Q: How can a small helical binder grip a site made mostly of loops, where aromatic rings and prolines lie among charged side chains and exposed backbone?

A: It has to cover the nonpolar patches while leaving polar groups with partners or access to water. Here the target is a bacterial CoA-binding protein, and the design is a 64-residue minibinder. All structures and outcomes are computed, not measured.

Q: The target sequence is: MKMNPEAYGKIAVIGVSGDASKYGHRIFRELLNAGYPVNGVNPKGGFVLGRHIYKNLEDLEPRPDLVITVIPPEATEKIVEQCNKLGIKTIWMQPGSESPKAEKKALEYGIRAVTACFMVKEGLW

The starting binder is: MSNWERLFEEMKDFFRRNHPDIYRREARRYGRGSDMAFLDFLMRYLRREEPDVYRRFMDRFPMY

Here is the predicted structure of the unmutated complex.
Amino acid sequence: MKMNPEAYGKIAVIGVSGDASKYGHRIFRELLNAGYPVNGVNPKGGFVLGRHIYKNLEDLEPRPDLVITVIPPEATEKIVEQCNKLGIKTIWMQPGSESPKAEKKALEYGIRAVTACFMVKEGLW
Amino acid sequence: MSNWERLFEEMKDFFRRNHPDIYRREARRYGRGSDMAFLDFLMRYLRREEPDVYRRFMDRFPMY
């Protein structure tokens, strides 16, 4: 199996903080180091690892092809609504970030929802 | 100990007690590999087969 960092298109990681002990920070760092085309999103904004962190998913241009959530389940529900409005067709919910309501909404909107650890599936962890 | 490490130890204990054959098989399969890959399997199994148990674990050990 060969890794292709561009296979998913442009990736948005939701929940990237400046706190290096947080999983969103670690995921963002490791995807960057592995060459994935990734941007980070956090309502606080700022800079992480020299990269501008966007406050809102809708601020990303071009629109991401894949959204990965590393946030509380109730916040993921709101991200699913944003994905629908923006025409984003794939959301990857890290374990603990998923909710039955978010999964149901994604299905109703025709958004492909995956609940699993992206880093494990990609062989990075 | 981090939330991830506590979750991992607690889920391993749960599987040893409640699903010992699954634990033995999968611990051998993952034992030379990634602890995160093993934990990911345990989480996926519980989310599918015992979702109330899964939810209680994830509520106790937030991974975000």
């Amino acid at each position: 199996m060969k890794m292709n960092p561009e296979a998913y298109g442009k990736i948005a990681v939701i929940g990237v903080s400046g706190d290096a002990s947080k999983y969103g920070h670690r995921i963002f760092r490791e995807l960057l180091n592995a060459g994935y085309p990734v941007n980070g999103v956090n309502p606080k904004g700022g800079f992480v690892l020299g990269r501008h962190i966007y406050k809102n998913l809708e601020d990303l241009e071009p629109r991401p092809d894949l959204v990965i959530t590393v946030i509380p389940p109730e916040a993921t529900e709101k991200i699913v609504e944003q994905c629908n409005k923006l025409g984003i067709k794939t959301i990857w919910m890290q374990p603990g970030s998923e909710s039955p309501k978010a999964e149901k909404k994604a299905l109703e909107y025709g958004i492909r929802a995956v609940t699993a650890c992206f880093m494990v599936k990609e062989g990075l962890w | 100990m981090s939330n991830w490490e506590r979750l991992f130890e607690e889920m391993k204990d749960f599987f040893r007690r409640n699903h010992p054959d699954i634990y033995r098989r999968e611990a051998r399969r993952y034992g030379r590999g990634s602890d995160m890959a093993f934990l990911d399997f345990l989480m996926r199994y519980l989310r599918r087969e015992e979702p109330d148990v899964y939810r209680r674990f994830m509520d106790r050990f937030p991974m975000y």

The first candidate combines the mutations D40N and M63L. What do the original residues do?

A: Binder Asp40, in helix 3, hydrogen-bonds to the backbone of target Cys117 and touches Val120. Binder Met63, in the C-terminal loop, rests on target Tyr23. Computed binding goes up, making this the baseline. The binder shifts: its Asn40 hydrogen-bonds to target Tyr23 and meets Cys117, Val120 and Trp125, while its Leu63 stays on Tyr23. A neutral amide may suit these largely nonpolar neighbours, but neither mutation is isolated.

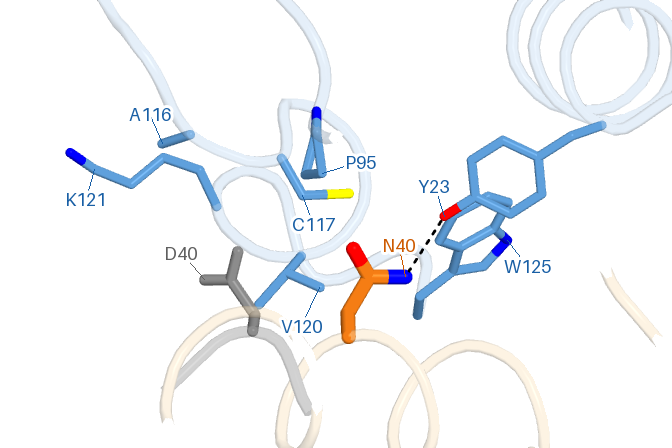
D40N near target Tyr23, Cys117, Val120 and Trp125, with the old side chain gray, the new one orange and target residues blue. Throughout, dashed lines are the polar contacts of just the one model drawn; the text goes by what most predictions agree on, which may be fewer bonds.

Q: What about S34Q with R44E?

A: Binder Ser34, in a loop, has no lasting target contact, and Arg44, in helix 3, only grazes target Val120. Predicted affinity rises, and both mutations join the baseline. Neither new side chain holds a steady contact. Binder Tyr64 gains target Pro72 and Pro73 but other contacts disappear, so the cause is unclear.

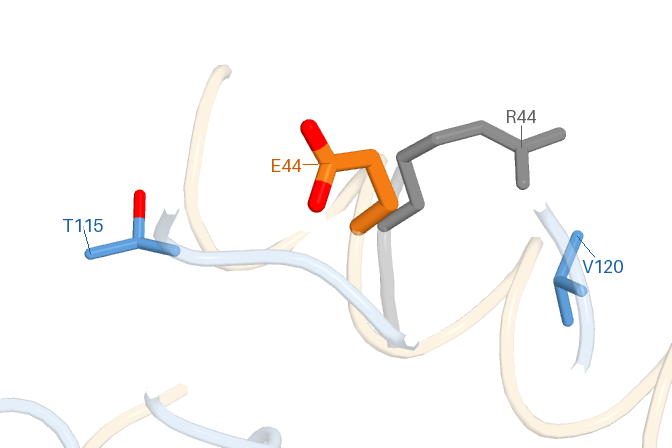
R44E with target Thr115 and Val120.

Q: How does M36R fare?

A: Binder Met36, in helix 3, lies against target Tyr23, Arg26 and Trp125. Computed binding goes down sharply, so methionine stays. No reliable complex emerges. Plausibly, a positive charge is unwelcome beside target Arg26.

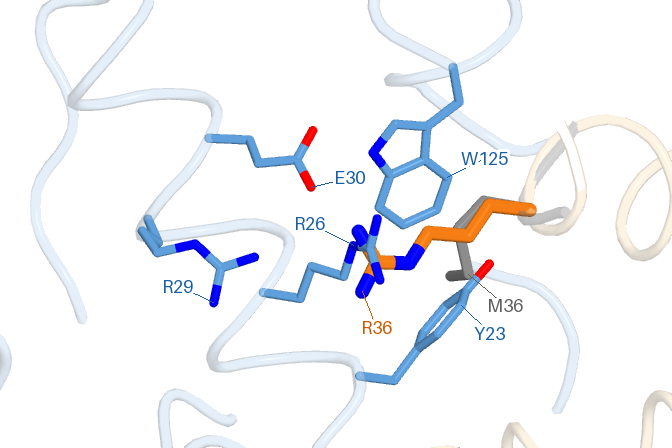
M36R laid onto the earlier design's pose, with target Tyr23, Arg26 and Trp125.

Q: And S2P, near the N-terminus?

A: Binder Ser2 touches target Ser21. Predicted affinity is essentially unchanged, and the baseline stands. Proline keeps that contact. Binder Asn40 loses its hydrogen bond to target Tyr23, which suggests that this bond matters little.

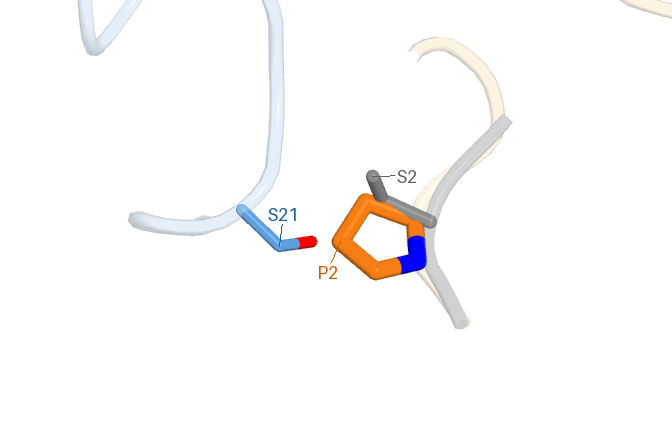
S2P beside target Ser21.

Q: Suppose M36D comes with N40D?

A: Binder Met36 covers target Tyr23, Arg26 and Trp125, while binder Asn40 bonds to Tyr23 and touches Cys117 and Val120. This candidate is a poorer predicted binder and is dropped. Yet binder Asp36 forms a salt bridge with target Arg26, and binder Asp40 hydrogen-bonds to target Tyr23 and Trp125. These bonds may not repay the cost of stripping water from the carboxylates and losing methionine's nonpolar surface.

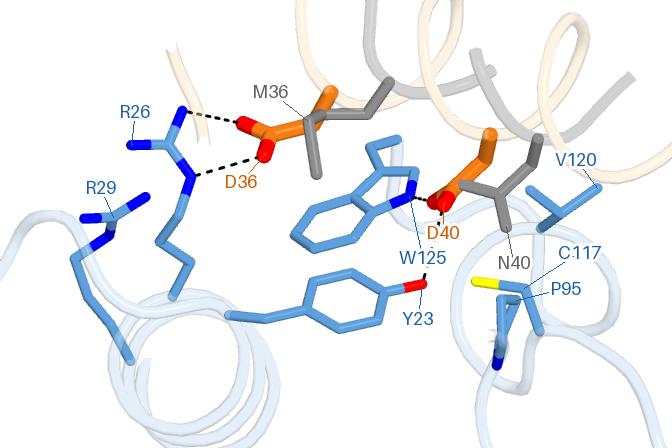
M36D and N40D with target Tyr23, Arg26, Cys117, Val120 and Trp125.

Q: What does M58Q do?

A: Binder Met58, in helix 4, sits against target Gly96. The candidate is predicted to bind much worse and is set aside. Glutamine still reaches the glycine, but binder Leu63 loses its packing against target Tyr23. An amide probably covers this spot less well than a nonpolar chain.

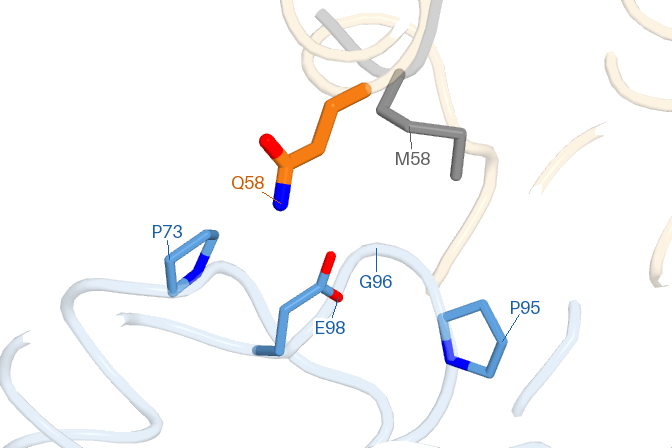
M58Q near target Pro95, Gly96 and Glu98.

Q: Y54F removes just a hydroxyl. What follows?

A: Binder Tyr54, in helix 4, hydrogen-bonds to target Glu98 and the backbone of Gly96. Predicted affinity falls steeply, so tyrosine remains. Phenylalanine touches the glycine but makes neither bond, suggesting that the hydroxyl anchors the binder to this loop.

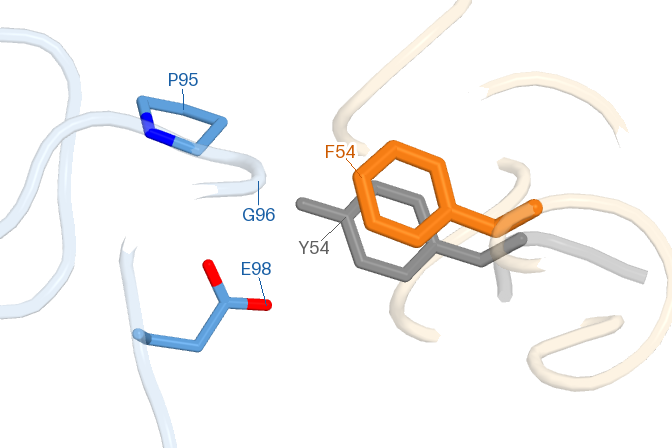
Y54F with target Gly96 and Glu98.

Q: How about R47H with Y64L?

A: Binder Arg47, in helix 3, bonds to the backbone of target Thr115, and the binder's terminal Tyr64 lies along target Ile71, Pro72 and Pro73. Computed binding goes down a long way, and neither mutation is kept. Histidine meets target Glu98 instead, while leucine no longer reaches Pro73. Losing a ring that lies well against prolines may hurt, though either mutation could contribute.

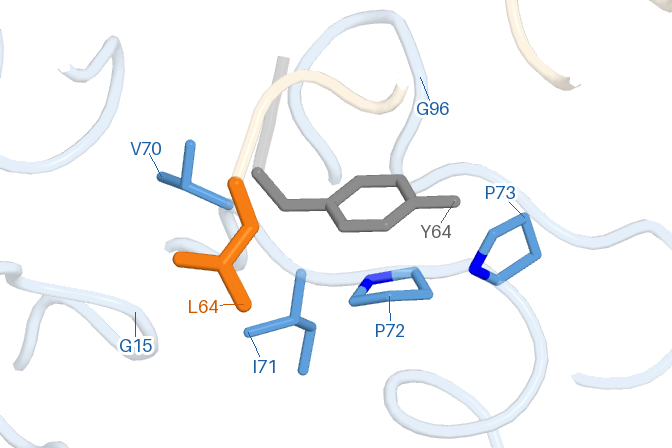
Y64L beside target Ile71, Pro72 and Pro73.

Q: What happens with N40Q and M58S?

A: Binder Asn40 contacts target Tyr23, Cys117 and Val120, and binder Met58 covers target Gly96. The result is a far poorer predicted binder, leaving the baseline intact. Binder Gln40 bonds to the backbone of target Cys117 rather than to Tyr23, and serine scarcely reaches Gly96. Losing methionine may explain it, as with M58Q, but the effects cannot be separated.

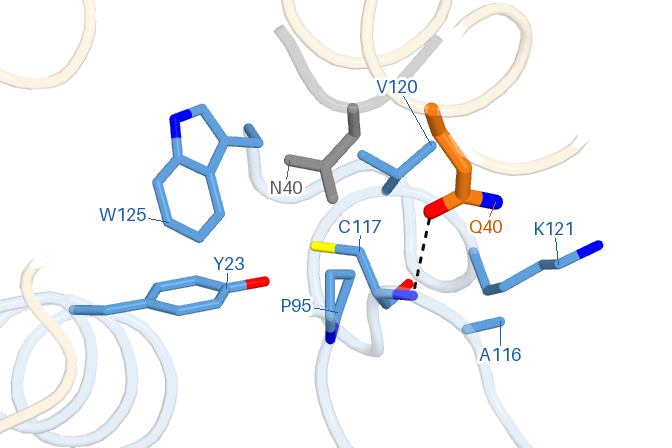
N40Q among target Tyr23, Cys117 and Val120.

Q: And R47Q alone?

A: Binder Arg47 has its backbone bond with target Thr115. Computed binding holds about level, and the baseline keeps arginine. Glutamine hydrogen-bonds to target Glu98 instead, so one polar contact can apparently replace another here.

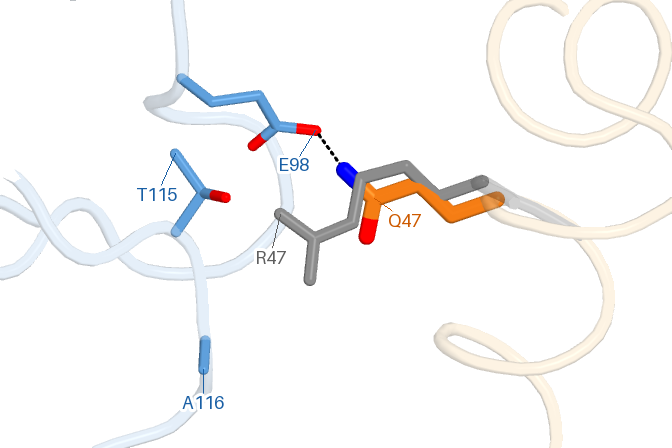
R47Q with target Glu98 and Thr115.

Q: What comes of Y64F?

A: Binder Tyr64 lines target Ile71, Pro72 and Pro73. With phenylalanine the design is predicted to bind far worse, so tyrosine stays. The ring leaves both prolines and settles among target Tyr23, Val70, Ile71, Gly96 and Ser97. The hydroxyl may favor the original placement, although the baseline shows no hydrogen bond for it.

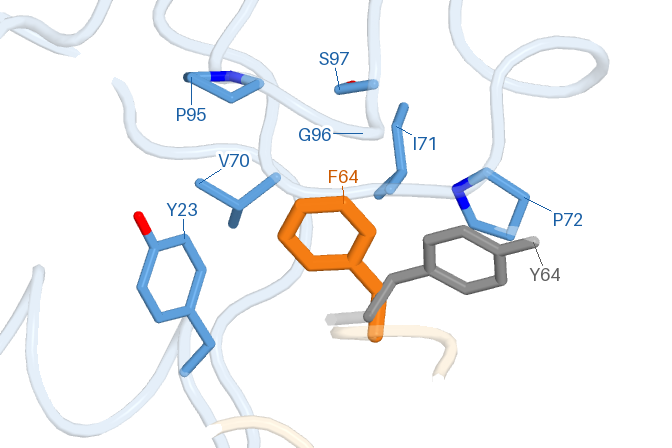
Y64F with target Tyr23, Val70, Ile71, Pro72 and Gly96.

Q: L63I swaps one isomer for another. How does it do?

A: Binder Leu63 leans on target Tyr23. There is a large fall in predicted affinity, and leucine is retained. Isoleucine keeps the contact, but binder Tyr64 loses target Pro73. Branching next to the backbone may constrain the tail, though the contacts hardly explain so large an effect.

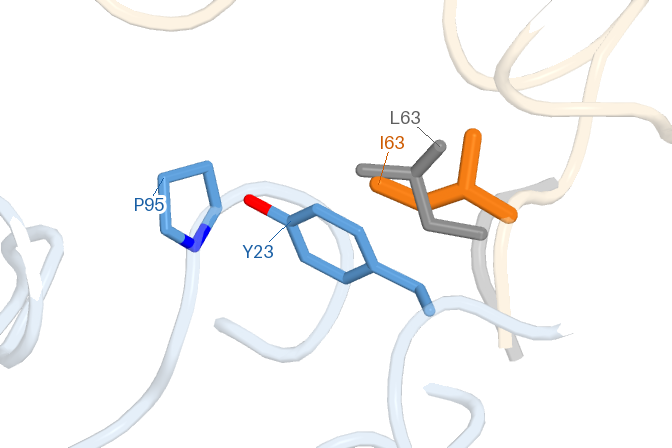
L63I beside target Tyr23 and Pro95.

Q: What about A37M?

A: Binder Ala37, in helix 3, just brushes target Trp125. Computed binding goes down, so alanine stays. Methionine does settle against the tryptophan, but binder Asn40 loses target Tyr23 and Cys117, and binder Tyr64 loses target Pro73. The added bulk may disturb how the binder sits.

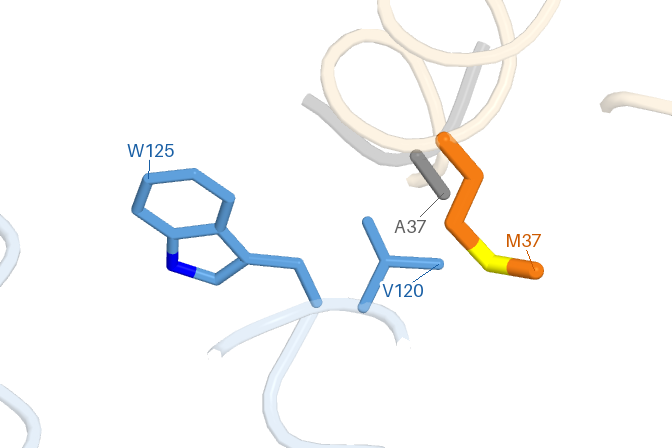
A37M with target Val120 and Trp125.

Q: And M43D together with L63I?

A: Binder Met43, in helix 3, covers target Pro95, and binder Leu63 meets target Tyr23. This is a much poorer predicted binder, and it is discarded. No dependable binding arrangement appears. A carboxylate seems ill suited to a proline ring, but L63I is already costly alone.

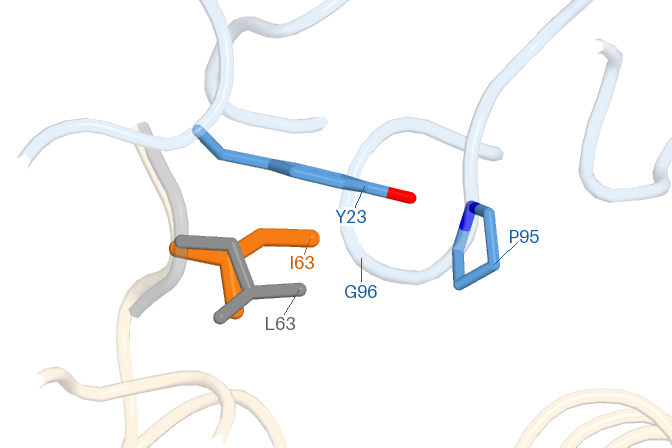
L63I with target Tyr23, Pro95 and Gly96.

Q: How do M36V and M58W fare together?

A: Binder Met36 spans target Tyr23, Arg26 and Trp125, and binder Met58 rests on target Gly96. Predicted affinity falls heavily, so both methionines remain. The placement is too uncertain to read contacts from. Valine may be too short, or tryptophan too bulky.

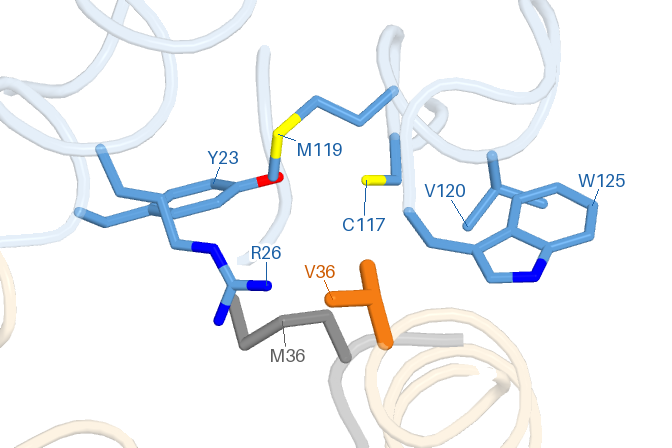
M36V near target Tyr23, Arg26 and Trp125.

Q: What of R47V with M58Q?

A: Binder Arg47 bonds to the backbone of target Thr115, and binder Met58 touches target Gly96. The pair is predicted to bind much worse and is not carried forward. The modelled complex is unreliable. Valine's side chain cannot hydrogen-bond, but M58Q alone already brings a large loss.

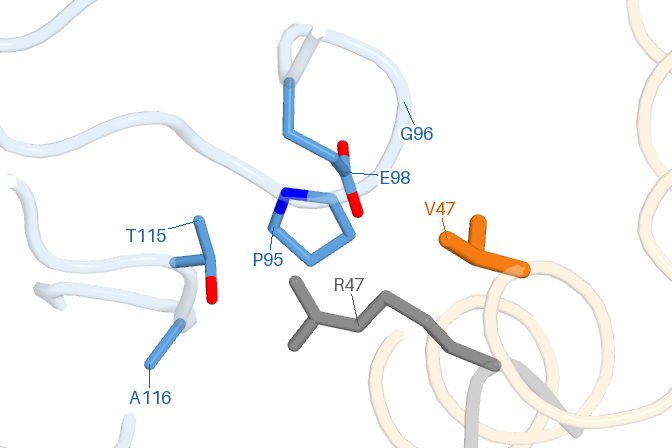
R47V with target Glu98 and Thr115.

Q: What does M36L do?

A: Binder Met36 again starts against target Tyr23, Arg26 and Trp125. Predicted affinity rises, and this becomes the baseline. Leucine keeps the same partners, and binder Trp4 regains target Tyr23, although binder Asn40 loses target Tyr23 and Cys117 and binder Tyr64 loses target Pro73. Leucine may fit the patch with less flexibility to give up than methionine.

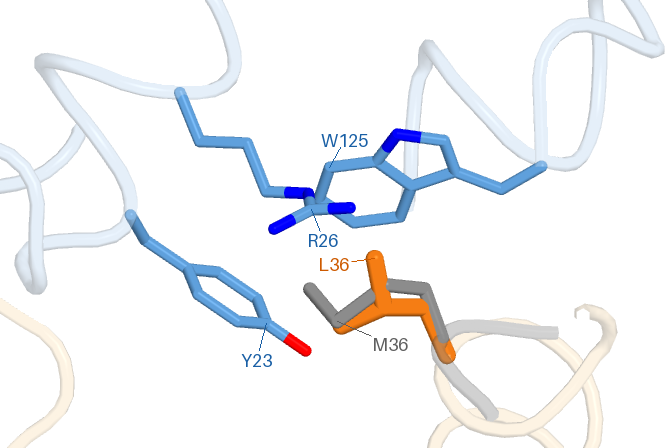
M36L among target Tyr23, Arg26 and Trp125.

Q: And M43A with L63F?

A: Binder Met43 covers target Pro95, while binder Leu63 touches target Tyr23 and now shares a backbone hydrogen bond with it. Computed binding goes down markedly, and the baseline is unchanged. No trustworthy placement is found. Alanine may leave the proline uncovered, or phenylalanine may crowd the tyrosine.

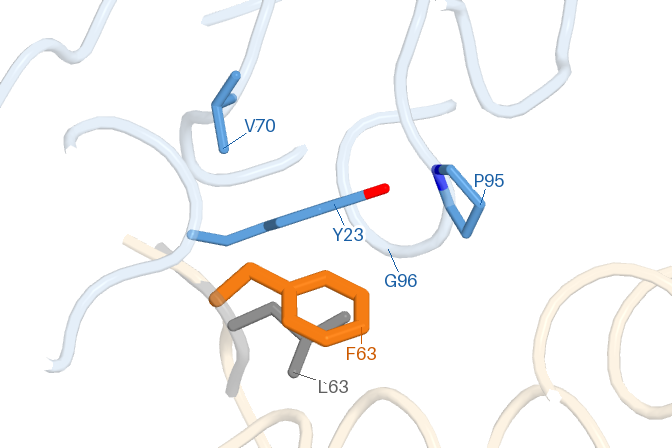
L63F near target Tyr23, Val70 and Pro95.

Q: Which design is best overall?

A: The one carrying S34Q, M36L, D40N, R44E and M63L. It is predicted to bind far better than the start, with a confidently modelled interface.

Its sequence is: MSNWERLFEEMKDFFRRNHPDIYRREARRYGRGQDLAFLNFLMEYLRREEPDVYRRFMDRFPLY

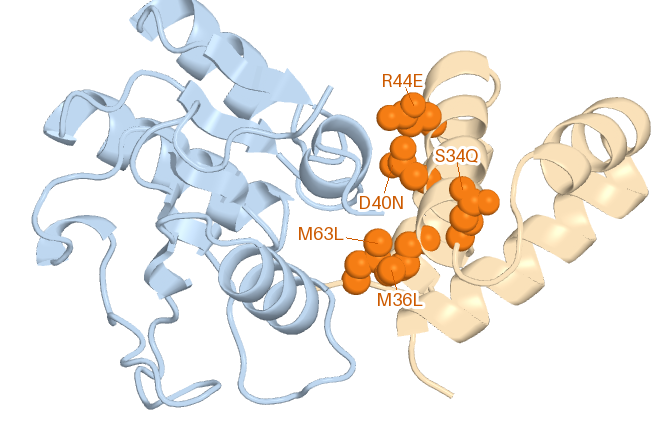
The final complex, with the target pale blue, the binder pale orange and side chains that differ from the start as orange spheres.

Q: What does this target want from a binder?

A: The predictions favor well-fitted nonpolar contacts with a polar anchor. Binder Leu36 suits the patch formed by target Tyr23, Arg26 and Trp125, and binder Trp4 and Leu63 also meet that tyrosine. Binder Met58 is preferred near target Gly96. Binder Met43 covers target Pro95, although it is never changed alone.

Both binder tyrosines are worth keeping: Tyr54 for its hydrogen bonds to target Gly96 and Glu98, and Tyr64 for its fit along target Ile71 and Pro72. Binder position 47 accepts arginine or glutamine, and neutral asparagine appears suitable at 40.

On the binder, the predictions argue against charge at 36, extra bulk at 37, polar side chains at 58, isoleucine at 63 and removal of either tyrosine's hydroxyl. A new salt bridge or an extra contact does not by itself raise predicted affinity.